# Antibody mutations against PTS lactose/cellobiose transporter subunit IIA

Target, PTS lactose/cellobiose transporter subunit IIA from Faecalibacterium: MAEEKKIDLEEMSLEIITNVGTARSMYVEAVEAAKAGNFEEAHNLVAEGEKIFINGHHAHADLVNAKVGVEDLQYMFLVMHAEDQLMSAETLKIVCDQLIDLLEQNASKAN

Starting antibody Fv, with heavy (HC) and light (LC) chains each numbered sequentially: VH: EVQLVQSGAEVKKPGASVKVSCKASGYTFLEYAMSWVRQAPGQRLEWMGYISLLFNVTKYNEKFTGRVTITRDTSASTAYMELSSLRSEDTAVYYCARSPLGIGRGSPFDFAYWGQGTLVTVSS VL: DIQMTQSPSSLSASVGDRVTITCRASQDIINHLNWYQQKPGKAPKLLLYYAHRLQSGVPSRFSGSGSGTDYTLTISSLQPEDFATYFCQQSKSRPLTFGGGTKVEIK

This is the structural model for those sequences.
Amino acid sequence: MAEEKKIDLEEMSLEIITNVGTARSMYVEAVEAAKAGNFEEAHNLVAEGEKIFINGHHAHADLVNAKVGVEDLQYMFLVMHAEDQLMSAETLKIVCDQLIDLLEQNASKAN
Amino acid sequence: EVQLVQSGAEVKKPGASVKVSCKASGYTFLEYAMSWVRQAPGQRLEWMGYISLLFNVTKYNEKFTGRVTITRDTSASTAYMELSSLRSEDTAVYYCARSPLGIGRGSPFDFAYWGQGTLVTVSS
Amino acid sequence: DIQMTQSPSSLSASVGDRVTITCRASQDIINHLNWYQQKPGKAPKLLLYYAHRLQSGVPSRFSGSGSGTDYTLTISSLQPEDFATYFCQQSKSRPLTFGGGTKVEIK
Repeated sequence: MAEEKKIDLEEMSLEIITNVGTARSMYVEAVEAAKAGNFEEAHNLVAEGEKIFINGHHAHADLVNAKVGVEDLQYMFLVMHAEDQLMSAETLKIVCDQLIDLLEQNASKAN
Repeated sequence: EVQLVQSGAEVKKPGASVKVSCKASGYTFLEYAMSWVRQAPGQRLEWMGYISLLFNVTKYNEKFTGRVTITRDTSASTAYMELSSLRSEDTAVYYCARSPLGIGRGSPFDFAYWGQGTLVTVSS
Repeated sequence: DIQMTQSPSSLSASVGDRVTITCRASQDIINHLNWYQQKPGKAPKLLLYYAHRLQSGVPSRFSGSGSGTDYTLTISSLQPEDFATYFCQQSKSRPLTFGGGTKVEIK
């Protein structure tokens, strides 16, 4: 008999957290680079972080489509944590973009 | 400052069990994950499994399924790894290693902080 | 499981030399690769994460490059304290797997 492929909620959650956590780290480091006046590095870090974030977003789509059974309940807090980290990274990117723009604008005004 | 202090060296006979502790300090224990990694003499590092300290969710390397149990005691800020049915091949240094679980920098498998290691010797 | 193949298994070099260590994964790990330094009797020390990102407090003479399945750790000017074994580790998939290590000896 054909078997439906079971989605591993734990592995998918860890994949989201791994990629999104790495992206978050790069967004924070981008602001540090901008504070030091390294604006090209700051923009490169954000761009690299966005590429990594997309990997987590793709895994999130698979998670949203997963069918869950009673045996999966033990992982639901890990799933919720993965969702929290995804939202945290999106919010942080917006704030970091604005901080980098402000720092760059202020540096260009110093004359 | 972050510290991971492991229990002392152990000598065991084949068939016994060992439980290694890892006491954490200098950070909020529940905000992180803890992995256990071992290194047999002259061999590569082997990841044994991890625990999400906040959610008490574990994942084990299949190589050790049925023999390894990873637990934590939140009131003592301590993680534990128990390995049962010991064999001579289990002679190794066992490490705990902390990784972020979403707060701060990095991913849950970037191991920036390690315990000092616990030598477990399995011999007749 | 993702197999990690590391080369060379050992090398000898002089202080000031450029040292290159390679790591190959059995499948694409999308830069989810870490590098560690380990001295005898000590726990590993994280040098680089995400293939090329320098861990805080690690000297800039350490750098990482590569993508896909092939990754490289470079020490631009070897120092006496760099005497150690170096490991790669993939963080893409569980179980996490490590390379066999490269022992760096100073002539």

Nothing here is measured; all structures and binding outcomes are computed predictions.

## 1. HC F55R

Q: HC F55, in CDR-H2, packs against target F77, L78 and H81. Would HC F55R make predicted binding worse or better than that of the starting design, the initial reference?

A: Far worse. The mutant cannot be placed reliably on the target. A charged arginine probably suits this largely hydrophobic patch much less than an aromatic ring does.

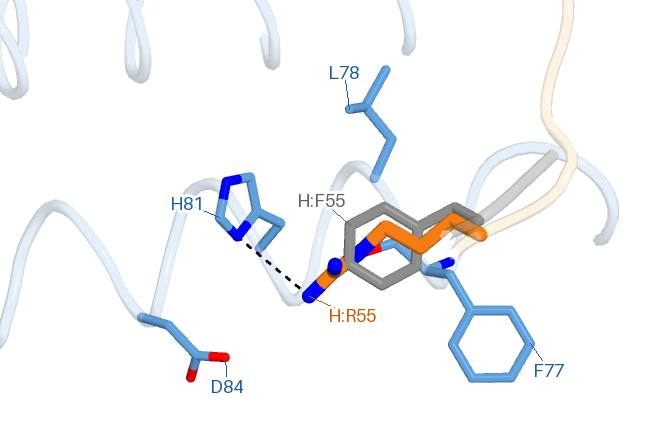
HC F55R, with the old side chain gray, the new one orange and target F77, L78, H81 and D84 blue. Dashes in these pictures mark polar contacts in a single prediction; the description keeps to bonds found in a majority of the models.

## 2. LC R94L

Q: LC R94, in CDR-L3, lies against target E11 and L14 and forms a salt bridge with E11. After LC R94L, is the binder expected to attach better than the reference?

A: No, it is expected to attach less well. Its pose is uncertain, but leucine cannot pair with glutamate, so the missing salt bridge is a likely cause.

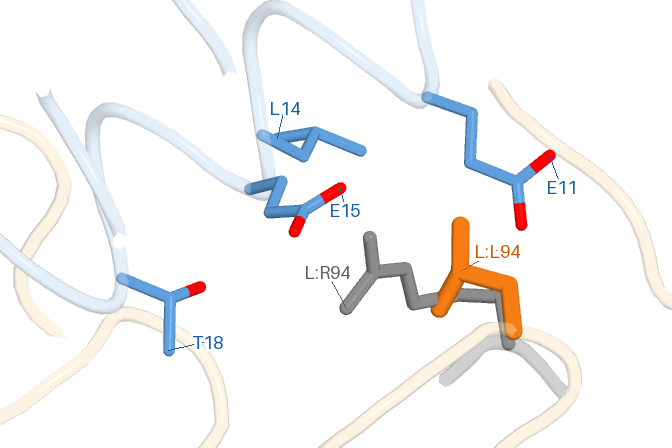
LC R94L beside target E11, L14, E15 and T18.

## 3. HC I103V and LC Y50D

Q: HC I103, in CDR-H3, grazes target R24 and Q85, while LC Y50, in CDR-L2, rests on target T22, M26, E48 and I52. What is the predicted binding consequence of HC I103V with LC Y50D?

A: Decline. No dependable structure emerges. Aspartate may give up the ring's packing and repel target E48, although the two mutations' effects cannot be separated.

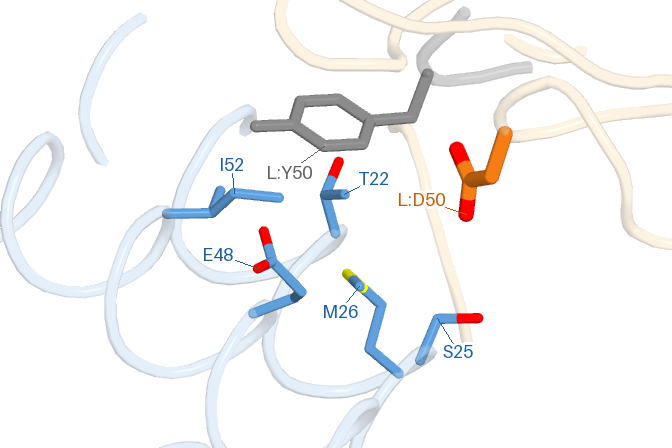
LC Y50D beside target T22, M26, E48 and I52.

## 4. HC R105S

Q: HC R105, in CDR-H3, touches target V28. Would HC R105S make modelled binding worse or better?

A: Neither, so the reference stays. Serine contacts target S25, HC Y50 gains packing with target E10, and HC G106 forms a backbone-to-backbone hydrogen bond with target G21. These gains may offset the loss of arginine.

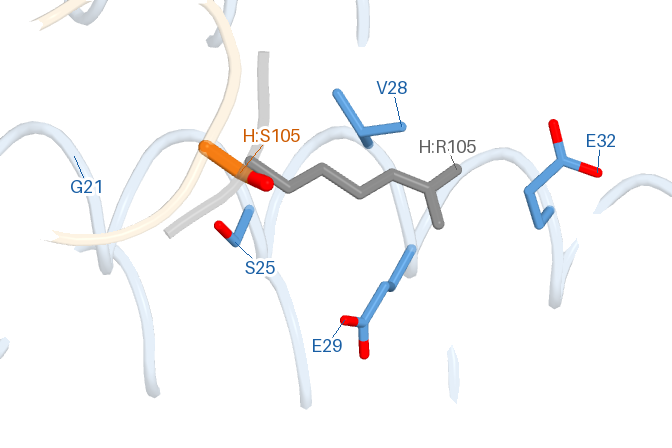
HC R105S beside target G21, S25, V28 and E29.

## 5. HC K59V, R105T and G106L

Q: HC K59, in CDR-H2, contacts target E10 and E11, forming a salt bridge with the latter. HC R105 touches target V28, and the HC G106 backbone hydrogen-bonds to target S25. After HC K59V, R105T and G106L, is the binder predicted to attach better?

A: No, it is predicted to attach far less well. The new contacts are unresolved. Losing a positive charge beside the glutamates or crowding CDR-H3 with leucine could contribute, but neither is tested alone.

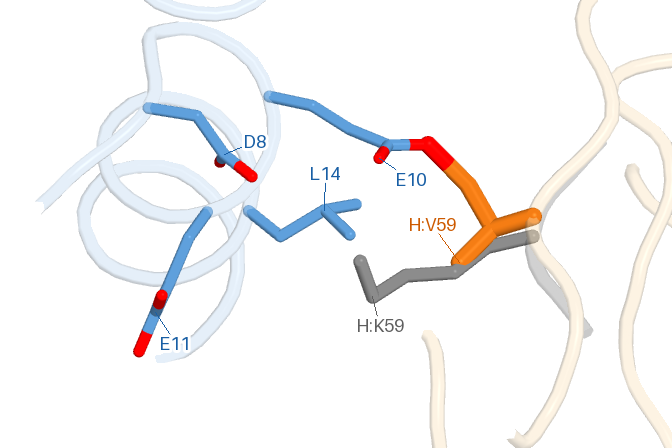
HC K59V beside target D8, E10, E11 and L14.

## 6. HC V57L

Q: HC V57, in CDR-H2, sits against target Y75. What verdict describes the computed binding consequence of HC V57L?

A: Improvement. This mutant becomes the reference. Leucine keeps target Y75 and also reaches L78, although HC Y50 loses contact with target L14. The longer side chain probably fills this hydrophobic patch more fully.

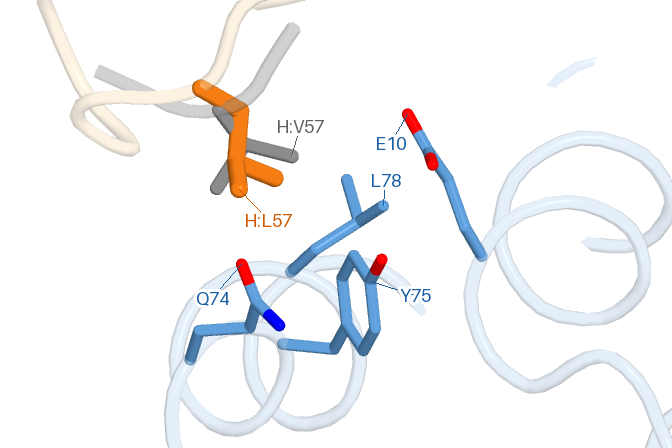
HC V57L beside target Q74, Y75 and L78.

## 7. HC A33I, HC G106N and LC H32W

Q: HC A33, in CDR-H1, has no stable target contact, and the HC G106 backbone bonds to target S25. LC H32, in CDR-L1, touches target T18 and N19 and hydrogen-bonds to N19. Would HC A33I, HC G106N and LC H32W make predicted binding worse or better?

A: Better, and all three enter the reference. LC W32 covers target T18, N19 and T22, HC I33 brushes target L14, and HC N106 makes no lasting contact.

Elsewhere, HC Y50 regains target L14, HC L57 reaches target Q74, and HC S107 hydrogen-bonds to target T22. Links from HC K59, LC Y49 and LC Y50 to target E10, E29 and T22, respectively, are lost. Tryptophan's broader face is a plausible contributor, but the credit belongs to the set.

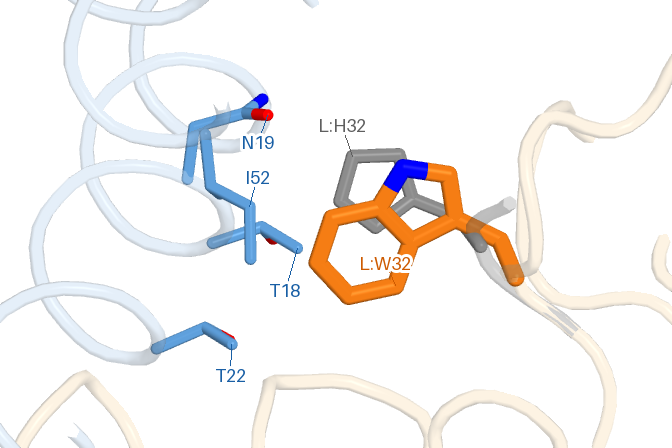
LC H32W beside target T18, N19, T22 and I52.

## 8. HC G102A, HC R105L and LC Y50H

Q: In CDR-H3, the HC G102 backbone hydrogen-bonds to target R24, while HC R105 now touches target S25 and forms a salt bridge with E29. LC Y50 rests on target M26 and I52. After HC G102A, HC R105L and LC Y50H, is the binder expected to attach better?

A: No, it is expected to attach far less well. There is no trustworthy pose to show why. The loop may need glycine's flexibility at HC 102, or the lost salt bridge may matter.

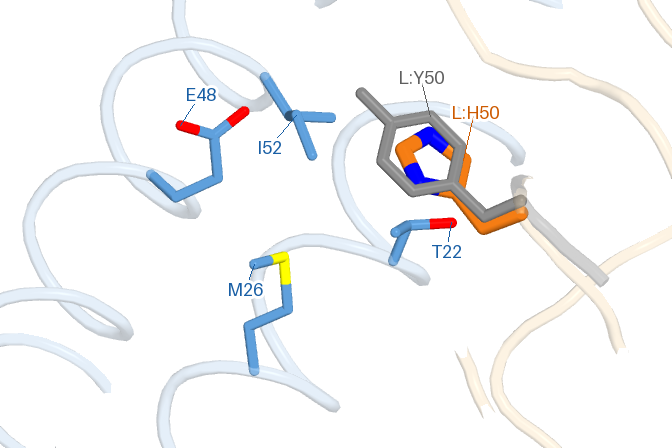
LC Y50H beside target T22, M26, E48 and I52.

## 9. HC L101D, G102L and S107I

Q: In CDR-H3, the backbones of HC L101 and G102 hydrogen-bond to target H81 and R24, respectively, and HC S107 bonds to target T22. What is the modelled binding consequence of HC L101D, G102L and S107I?

A: Decline, and a large one. All three hydrogen bonds disappear. HC D101 has no stable contact, HC L102 only grazes target I17 and H81, and HC I107 lies against target T22. HC K59 switches its salt bridge from target E11 to E10, and HC R105 loses its bridge to target E29. Together, the mutations probably disturb how the loop sits.

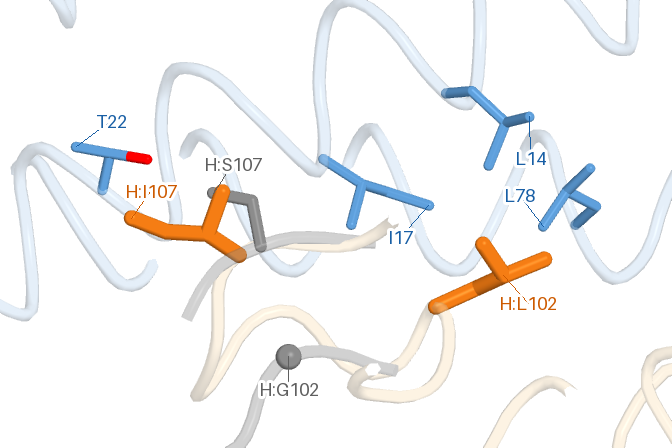
HC G102L and S107I beside target L14, I17, T22 and L78, with the old binder laid onto the new pose.

## 10. HC L101I and LC R53N

Q: The HC L101 backbone bonds to target H81. LC R53, in CDR-L2, hydrogen-bonds to target S25, packs against M26 and forms a salt bridge with E29. Would HC L101I with LC R53N make computed binding worse or better?

A: Far worse. HC I101 keeps the backbone bond and contacts target L14, I17 and H81, but LC N53 merely skims target M26. Losing arginine's reach and charge seems the likelier cause, even though LC Y49 regains its hydrogen bond to target E29. Neither mutation is tested alone.

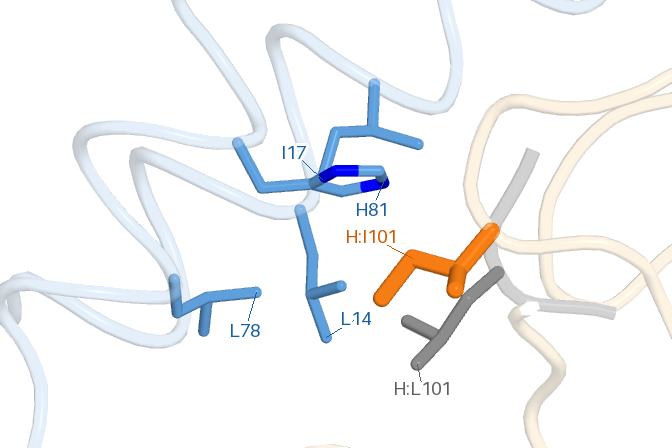
HC L101I beside target L14, I17, L78 and H81.

## 11. HC S52I and F55Y

Q: In CDR-H2, HC S52 makes no consistent target contact, while HC F55 lies against target F77, L78 and H81. After HC S52I and F55Y, is the binder predicted to attach better?

A: Yes, it is predicted to attach better, and both mutations join the reference. HC I52 packs against target L14 and L78, while HC Y55 keeps target F77 and L78. Added hydrophobic packing may outweigh the lost contacts, which include HC S107 with target T22 and HC P108 with target I17. Each mutation's share is unknown.

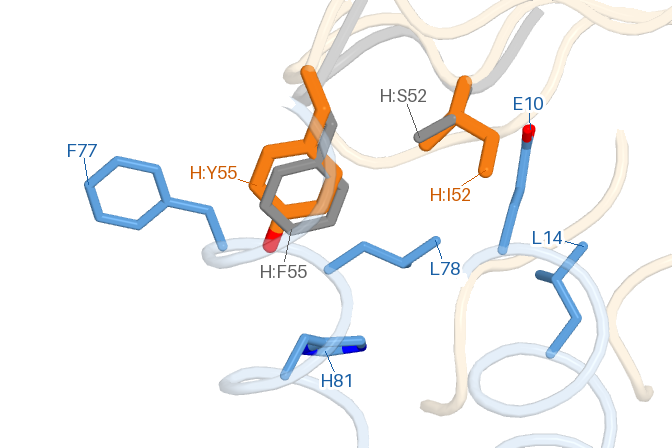
HC S52I and F55Y beside target L14, F77, L78 and H81.

## 12. LC Y50H

Q: LC Y50 contacts target M26 and I52. What verdict describes the predicted binding consequence of LC Y50H alone?

A: None. The mutant fares about the same, so the reference keeps tyrosine. Histidine contacts target T22 and I52, suggesting that another ring can serve here. This points toward the HC mutations as the problem in mutant 8, though the background differs.

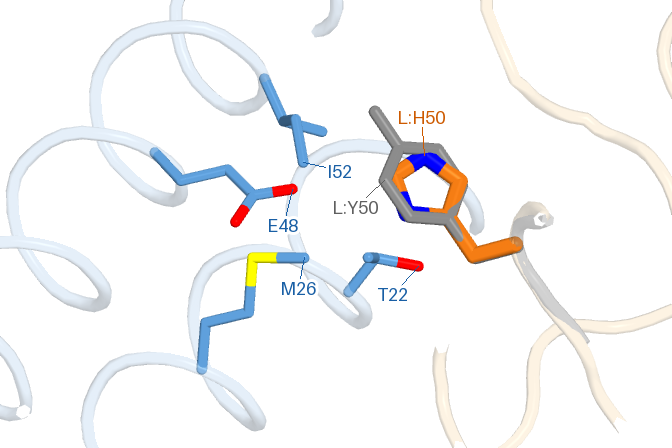
LC Y50H beside target T22, M26, E48 and I52.

## 13. LC N31K

Q: LC N31, in CDR-L1, has no persistent target contact. Would LC N31K make modelled binding worse or better?

A: Neither, and it is not carried forward. Lysine only brushes target E48, probably too loosely for the opposite charges to help.

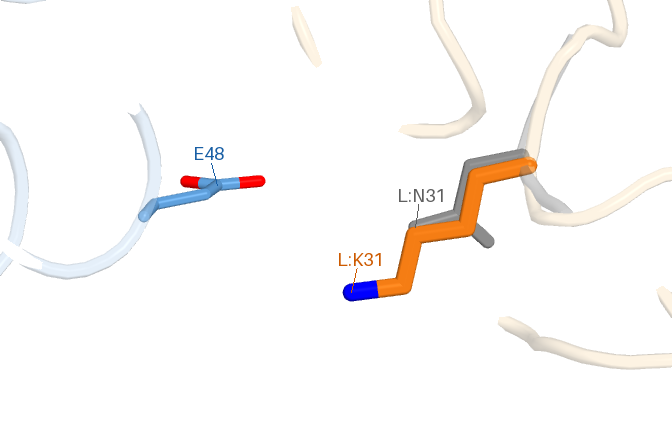
LC N31K beside target E48.

## 14. HC S99N and R105D

Q: In CDR-H3, HC S99 lacks a stable target contact, while HC R105 forms a salt bridge with target E29. After HC S99N and R105D, is the binder expected to attach better?

A: No, it is expected to attach less well. HC N99 makes no lasting contact, and HC D105 trades the salt bridge for a hydrogen bond to target S25. HC I52 and P108 gain packing with target E10 and I17, respectively. Since serine is tolerated at HC 105 in mutant 4, repulsion from target E29 may matter more than losing arginine, though HC S99N could also contribute.

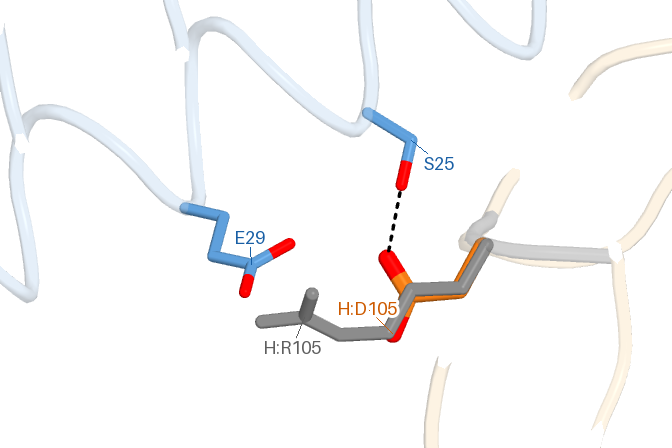
HC R105D beside target S25 and E29.

## What the predictions favor

The best design is mutant 11, carrying HC A33I, S52I, F55Y, V57L and G106N with LC H32W. It is predicted to bind far better than the starting design, and its interface is modelled with confidence.

Final sequence: VH: EVQLVQSGAEVKKPGASVKVSCKASGYTFLEYIMSWVRQAPGQRLEWMGYIILLYNLTKYNEKFTGRVTITRDTSASTAYMELSSLRSEDTAVYYCARSPLGIGRNSPFDFAYWGQGTLVTVSS VL: DIQMTQSPSSLSASVGDRVTITCRASQDIINWLNWYQQKPGKAPKLLLYYAHRLQSGVPSRFSGSGSGTDYTLTISSLQPEDFATYFCQQSKSRPLTFGGGTKVEIK

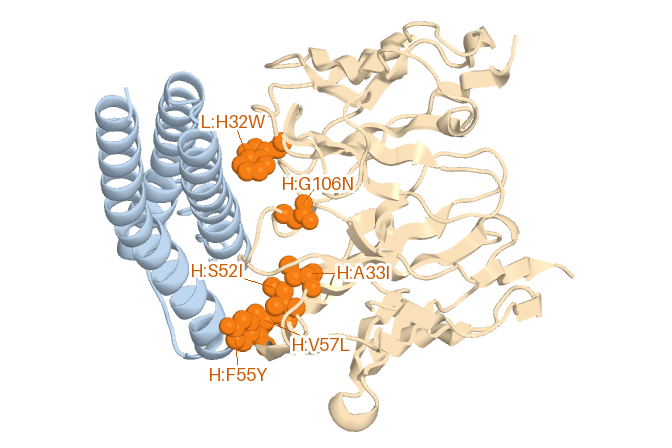
The final complex, with the target pale blue, the binder pale orange and side chains that differ from the start as orange spheres.

The predictions favor hydrophobic coverage of target L14, Y75, F77 and L78, with leucine at HC 57, isoleucine at HC 52 and an aromatic ring at HC 55. Rings also suit LC 32, over target T18, N19 and T22, and LC 50, against target I52. Of the retained mutations, only HC V57L shows its predicted benefit in isolation.

Around this packing, the favored designs keep positive side chains opposite acidic ones: HC K59 at target D8 and E11, LC R94 at target E11, and LC R53 at target E29. They also preserve the backbone hydrogen bonds from HC L101 and G102 to target H81 and R24.

The predictions argue most directly against arginine at HC 55 and leucine at LC 94. Combined mutants suggest also avoiding aspartate at LC 50, HC 101 or HC 105, replacement of HC G102, and loss of the positive charge at HC 59 or LC 53.